User: How does this starting nanobody sit on its target, a bacterial BolA-like protein?

Target: MSAEAIAKQIHDSVLDKIPDAKVEVEIGSPGHYSIAVTSTVFEGKSLVAKQRLVYSAISHLMGGDDAPLHAVDRLLTNVPE

Starting design: QVQLVESGGGSVQAGGSLRLSCAASGSTSRINVYGWFRQAPGKEREGVAALTVERLIKYYADSVKGRFTVSLDNAKNTVYLQMNSLKPEDTALYYCAANVTSPSISLAPEDYDYWGQGTQVTVSA

Expert: All structures and binding changes here are computed, not measured, with outcomes reflecting how a prediction rates each interface. Numbering runs sequentially along each chain, not by an antibody scheme.

The binder's CDR2 lies along a target strand, its L56 and K58 forming backbone hydrogen bonds there. Binder R55 and I57, with I105 from CDR3, meet the neighbouring target helix. This design is our initial baseline.

User: What does mutating the binder from R to F at position 55 do?

Expert: It is expected to hurt badly. Arginine packs against target K8 and H11 and forms a salt bridge with D12, despite K8's like charge. Phenylalanine cannot make that bridge, and the design has no reliable placement.

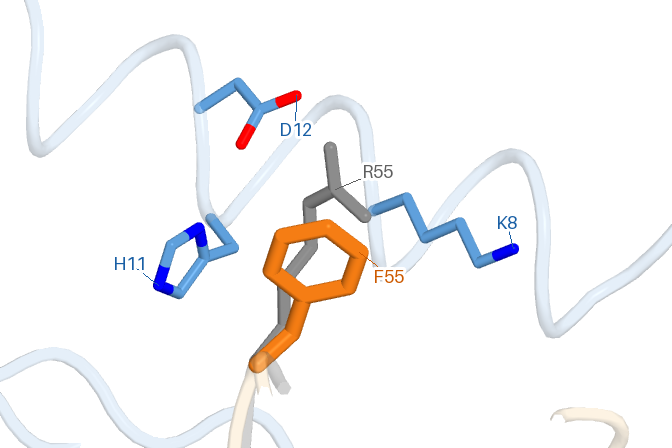
R to F at position 55, overlaid on the baseline pose, with the old side chain gray, the new orange, and target K8, H11 and D12 blue. These views use one predicted model apiece and draw its polar contacts as dashes; only those that persist from model to model count as bonds in the text.

User: What about I to E at position 57, K to I at 58 and I to T at 105?

Expert: The combination is predicted to be neutral, so the baseline stays. Originally, binder I57 touches target A7, K8 and I27, binder K58 pairs with target E24, and binder I105 meets target E4. The replacements make no stable contacts, but the pose changes, so the original residues may still matter.

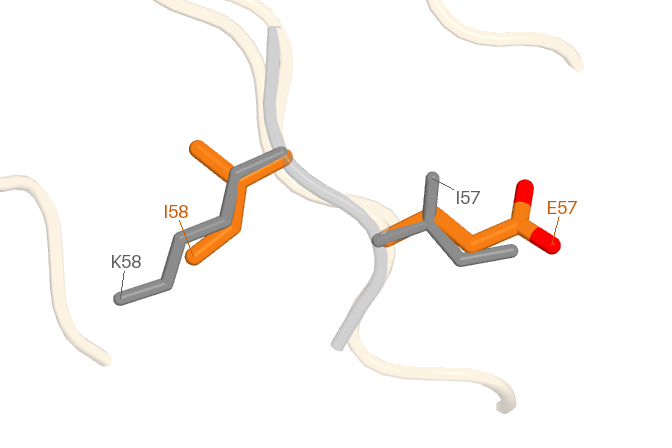
K to I at position 58 and I to E at 57, with the old binder overlaid on the new pose.

User: And I to F at position 105?

Expert: That gives a large predicted loss. Isoleucine rests against target E4, which also hydrogen-bonds to its backbone. With phenylalanine the docking becomes uncertain, perhaps because the ring is too bulky.

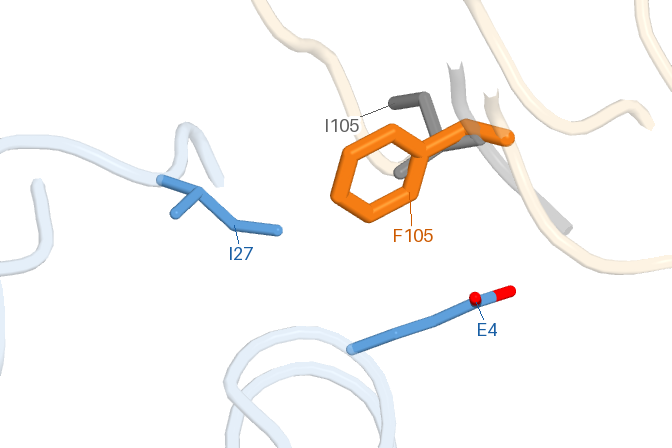
I to F at position 105, beside target E4 and I27.

User: How does Y to F at position 59 fare?

Expert: It is expected to reduce affinity sharply. Tyrosine lies against target I27, and removing just its hydroxyl leaves no dependable pose. That packing contact does not explain why.

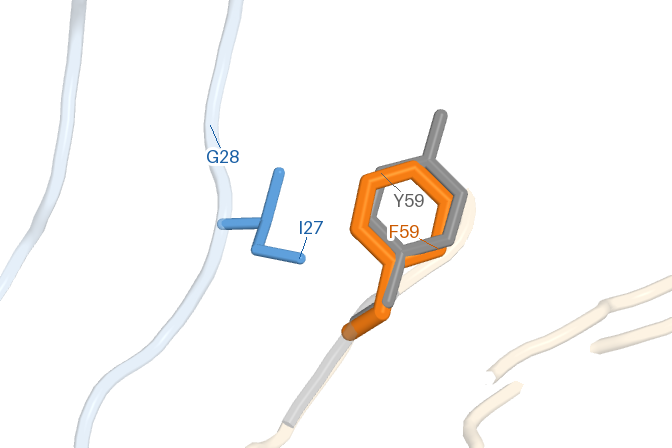
Y to F at position 59, overlaid near target I27 and G28.

User: And Y to W at position 59?

Expert: This is far inferior by the score. No convincing pose emerges, possibly because the larger ring cannot reproduce tyrosine's fit against target I27.

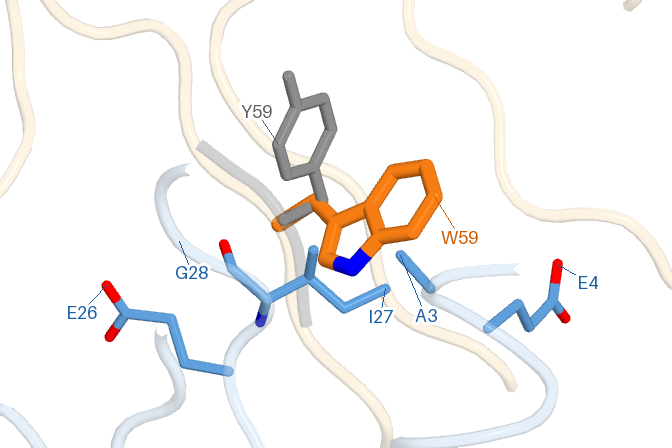
Y to W at position 59, overlaid near target E4, E26 and I27.

User: What about R to D at position 55, K to W at 58 and S to K at 104?

Expert: Together they are predicted to be strongly deleterious. Binder S104 only grazes target E4, but the other mutations remove the positive partners of target D12 and E24. That may be why the placement becomes uncertain, though no mutation is isolated.

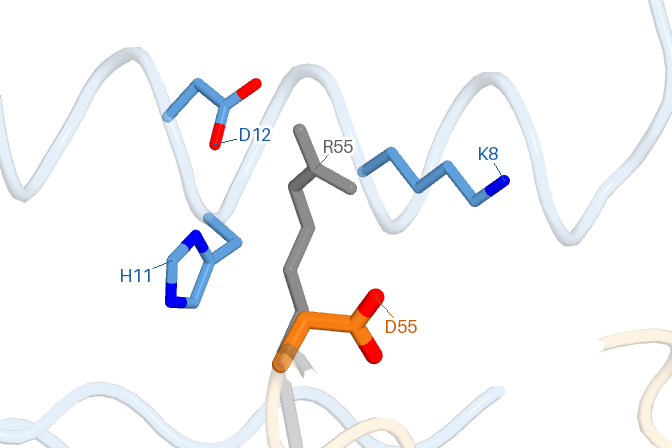
R to D at position 55, overlaid near target K8, H11 and D12.

User: What does R to Y at position 55 do?

Expert: It is expected to enhance affinity, and this design becomes the baseline. Tyrosine keeps the packing against target K8 and H11, shedding both the D12 salt bridge and the like charge near K8. Phenylalanine also removes that charge yet fares badly, so the hydroxyl probably suits this polar patch, although no specific hydrogen bond is evident.

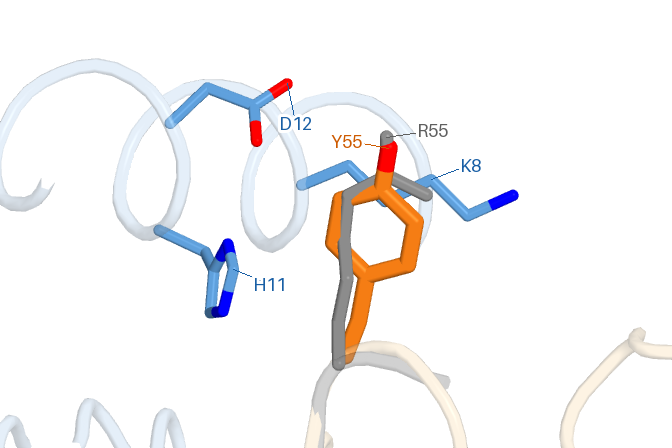
R to Y at position 55, beside target K8, H11 and D12.

User: And T to K at position 52, Y to H at 55 and Y to M at 59?

Expert: The predicted loss is large. Binder K52 turns a glancing contact with target E4 into a salt bridge, while H55 and M59 keep their predecessors' partners. However, binder L56 loses target K22 and its backbone bond to V25, and binder I57 loses target K8. The new bridge apparently cannot offset the loosened strand pairing.

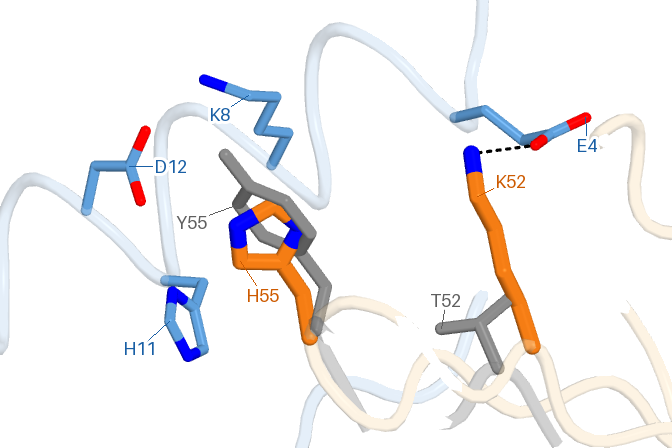
Y to H at position 55 and T to K at 52, with target E4, K8, H11 and D12.

User: How about Y to F at position 59, P to L at 103 and S to A at 104?

Expert: They are expected to hurt greatly, leaving the docking unresolved. Binder P103 and S104 only brush target E4. The mutation at 59, beside target I27, is damaging alone in the starting design and may contribute here.

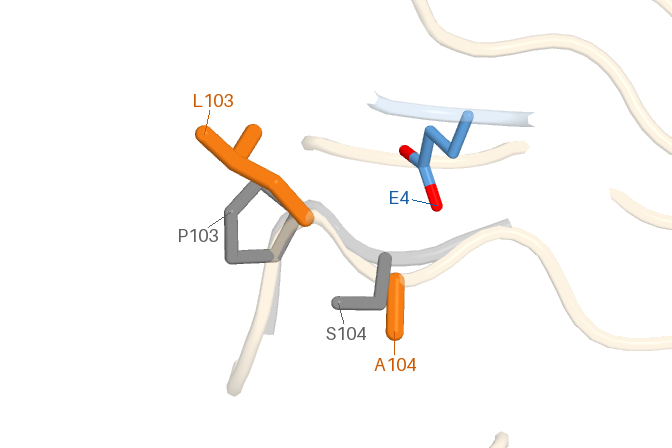
P to L at position 103 and S to A at 104, overlaid near target E4.

User: What of N to S at position 99, T to A at 101 and D to N at 113?

Expert: Predicted binding is essentially unchanged, so they are not kept. These CDR3 positions make no lasting target contact before or after.

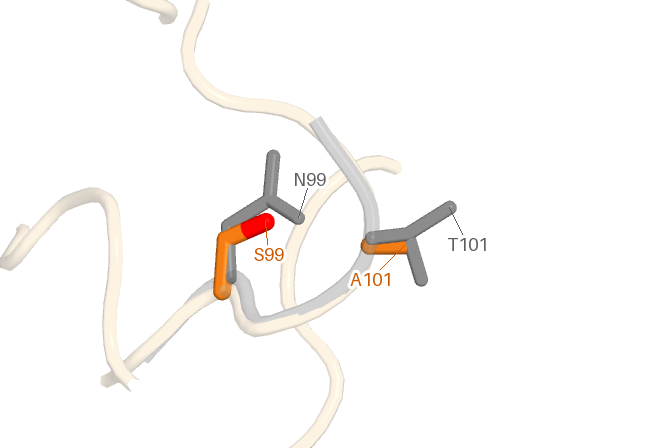
N to S at position 99 and T to A at 101.

User: And T to Y at position 52, L to P at 56 and K to R at 58?

Expert: This design is far inferior by the score and lacks a trustworthy pose. Binder T52 hardly reaches target E4, but L56 and K58 both bond to target V25's backbone. Proline has no backbone NH and may distort that pairing, though the other mutations could contribute.

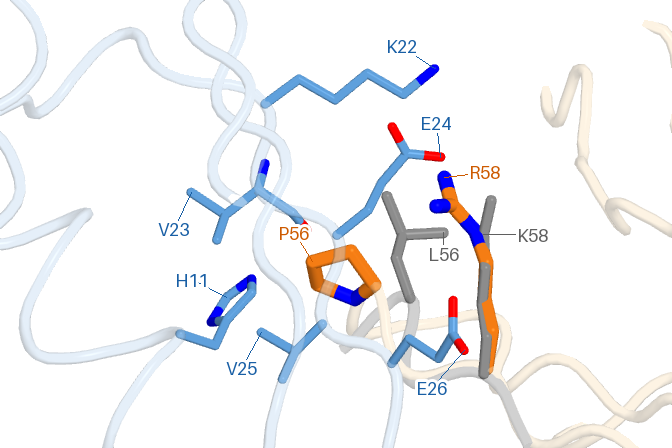
K to R at position 58 and L to P at 56, overlaid along target K22 to E26.

User: What about E to Y at position 54, S to K at 104 and I to N at 105?

Expert: They are expected to reduce affinity severely, with no settled placement. Binder E54 and S104 merely skim target H11 and E4, respectively. Losing isoleucine's packing against target E4 is one plausible cause.

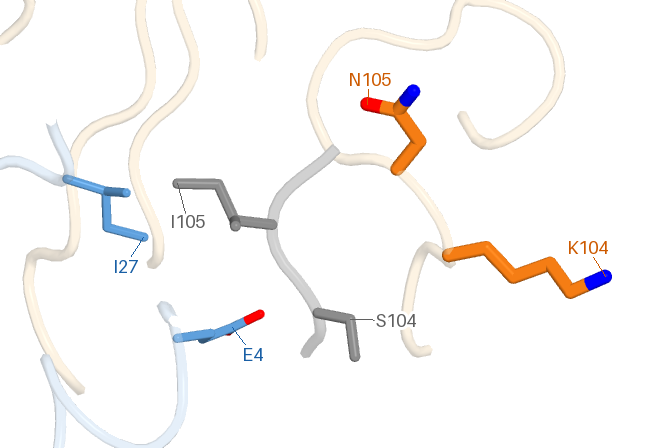
I to N at position 105 and S to K at 104, overlaid near target E4 and I27.

User: And Y to F at position 55, Y to Q at 59 and S to P at 104?

Expert: A large predicted loss follows, and the pose is uncertain. The binder gives up a hydroxyl near target K8 and H11, a ring against I27 and loop flexibility near E4. Any of these could matter.

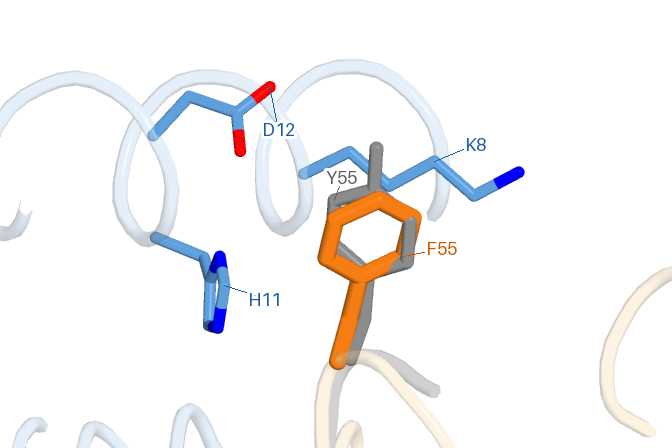
Y to F at position 55, overlaid near target K8, H11 and D12.

User: How about Y to F at position 55, I to F at 57 and S to H at 104?

Expert: These are predicted to be highly deleterious, with no reliable docking. Besides the lost hydroxyl at 55, a ring at 57 may crowd the space isoleucine fills between target A7, K8 and I27.

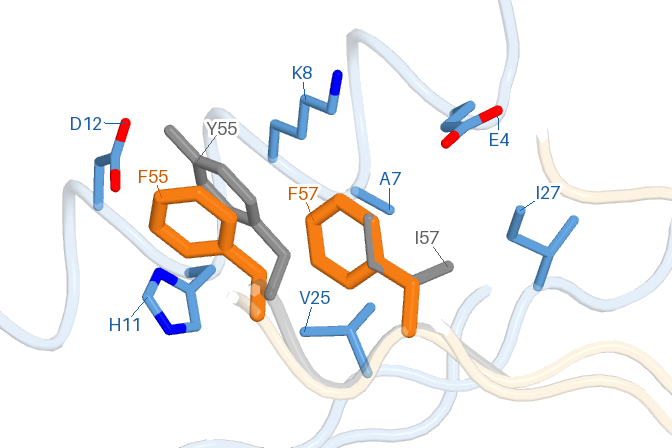
I to F at position 57 and Y to F at 55, overlaid near target A7, K8, H11 and I27.

User: What of L to I at position 56, I to L at 57 and I to L at 105?

Expert: They are expected to hurt substantially. Binder L56 lies against target K22 and E24, and both isoleucines meet the helix, but the variant cannot be placed with confidence. Size and hydrophobicity are conserved, suggesting that branching matters somewhere among them.

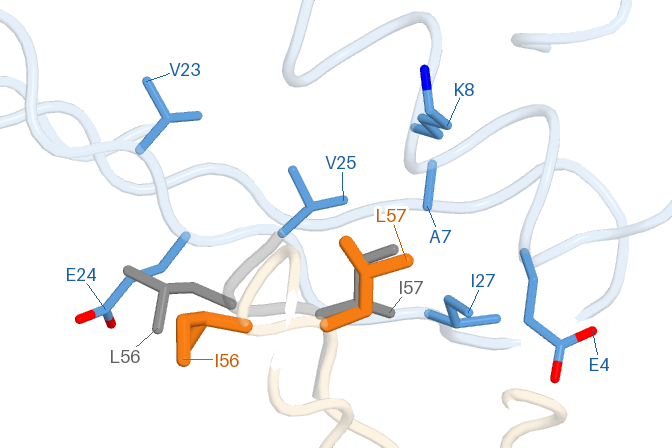
I to L at position 57 and L to I at 56, with target A7, K8, E24 and I27.

User: And N to K at position 32?

Expert: It is predicted to be neutral and is not carried forward. Neither residue at this CDR1 position consistently touches the target.

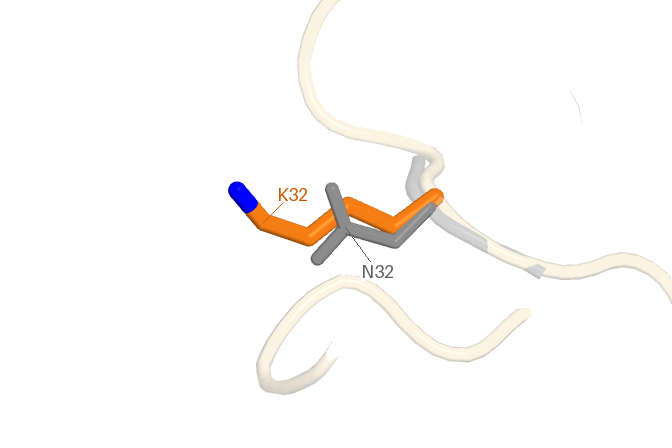
N to K at position 32.

User: What about N to K at position 32, N to S at 99 and P to S at 103?

Expert: This is a predicted gain and becomes the baseline. Positions 32 and 99 still lack stable target contacts, and 103 still only grazes target E4, so contacts do not explain it. Replacing proline might relax CDR3, but that mutation never appears alone.

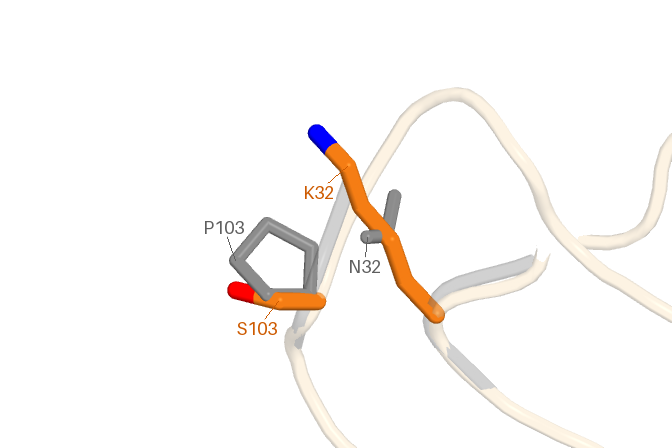
P to S at position 103 and N to K at 32.

User: Which design comes out best overall?

Expert: That latest baseline, which is far superior to the start by the score and has a confidently predicted interface. It carries R to Y at position 55, N to K at 32, N to S at 99 and P to S at 103.

Final design: QVQLVESGGGSVQAGGSLRLSCAASGSTSRIKVYGWFRQAPGKEREGVAALTVEYLIKYYADSVKGRFTVSLDNAKNTVYLQMNSLKPEDTALYYCAASVTSSSISLAPEDYDYWGQGTQVTVSA

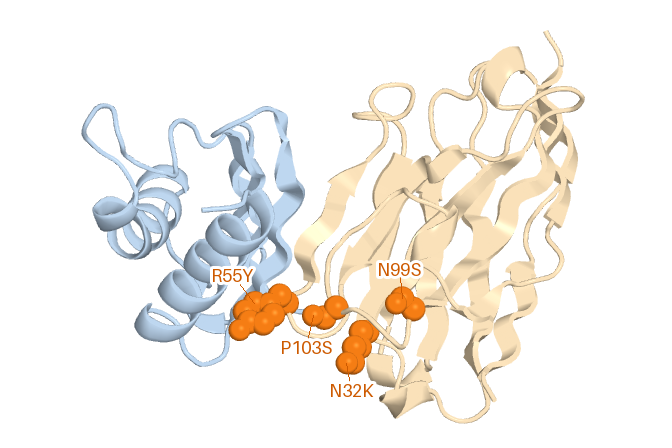
The final complex, with the target pale blue, the binder pale orange and mutated side chains as orange spheres.

User: What does this target want from a binder?

Expert: The predictions favor a CDR2 paired with the target's strand, with binder L56 and K58 making backbone bonds and the lysine's positive charge meeting target E24. Around that, they favor tyrosine at 55 against target K8 and H11, isoleucine at 57 between helix and strand, and isoleucine at 105 against target E4. Binder Y59 and Y60 cover target I27 and E26, though position 60 is never varied.

They disfavor phenylalanine at 55, 59 or 105, tryptophan at 59 and, on evidence from combined mutations only, proline in the pairing strand or swaps between leucine and isoleucine. Preserving backbone pairing and side-chain shape appears to matter more than adding a salt bridge.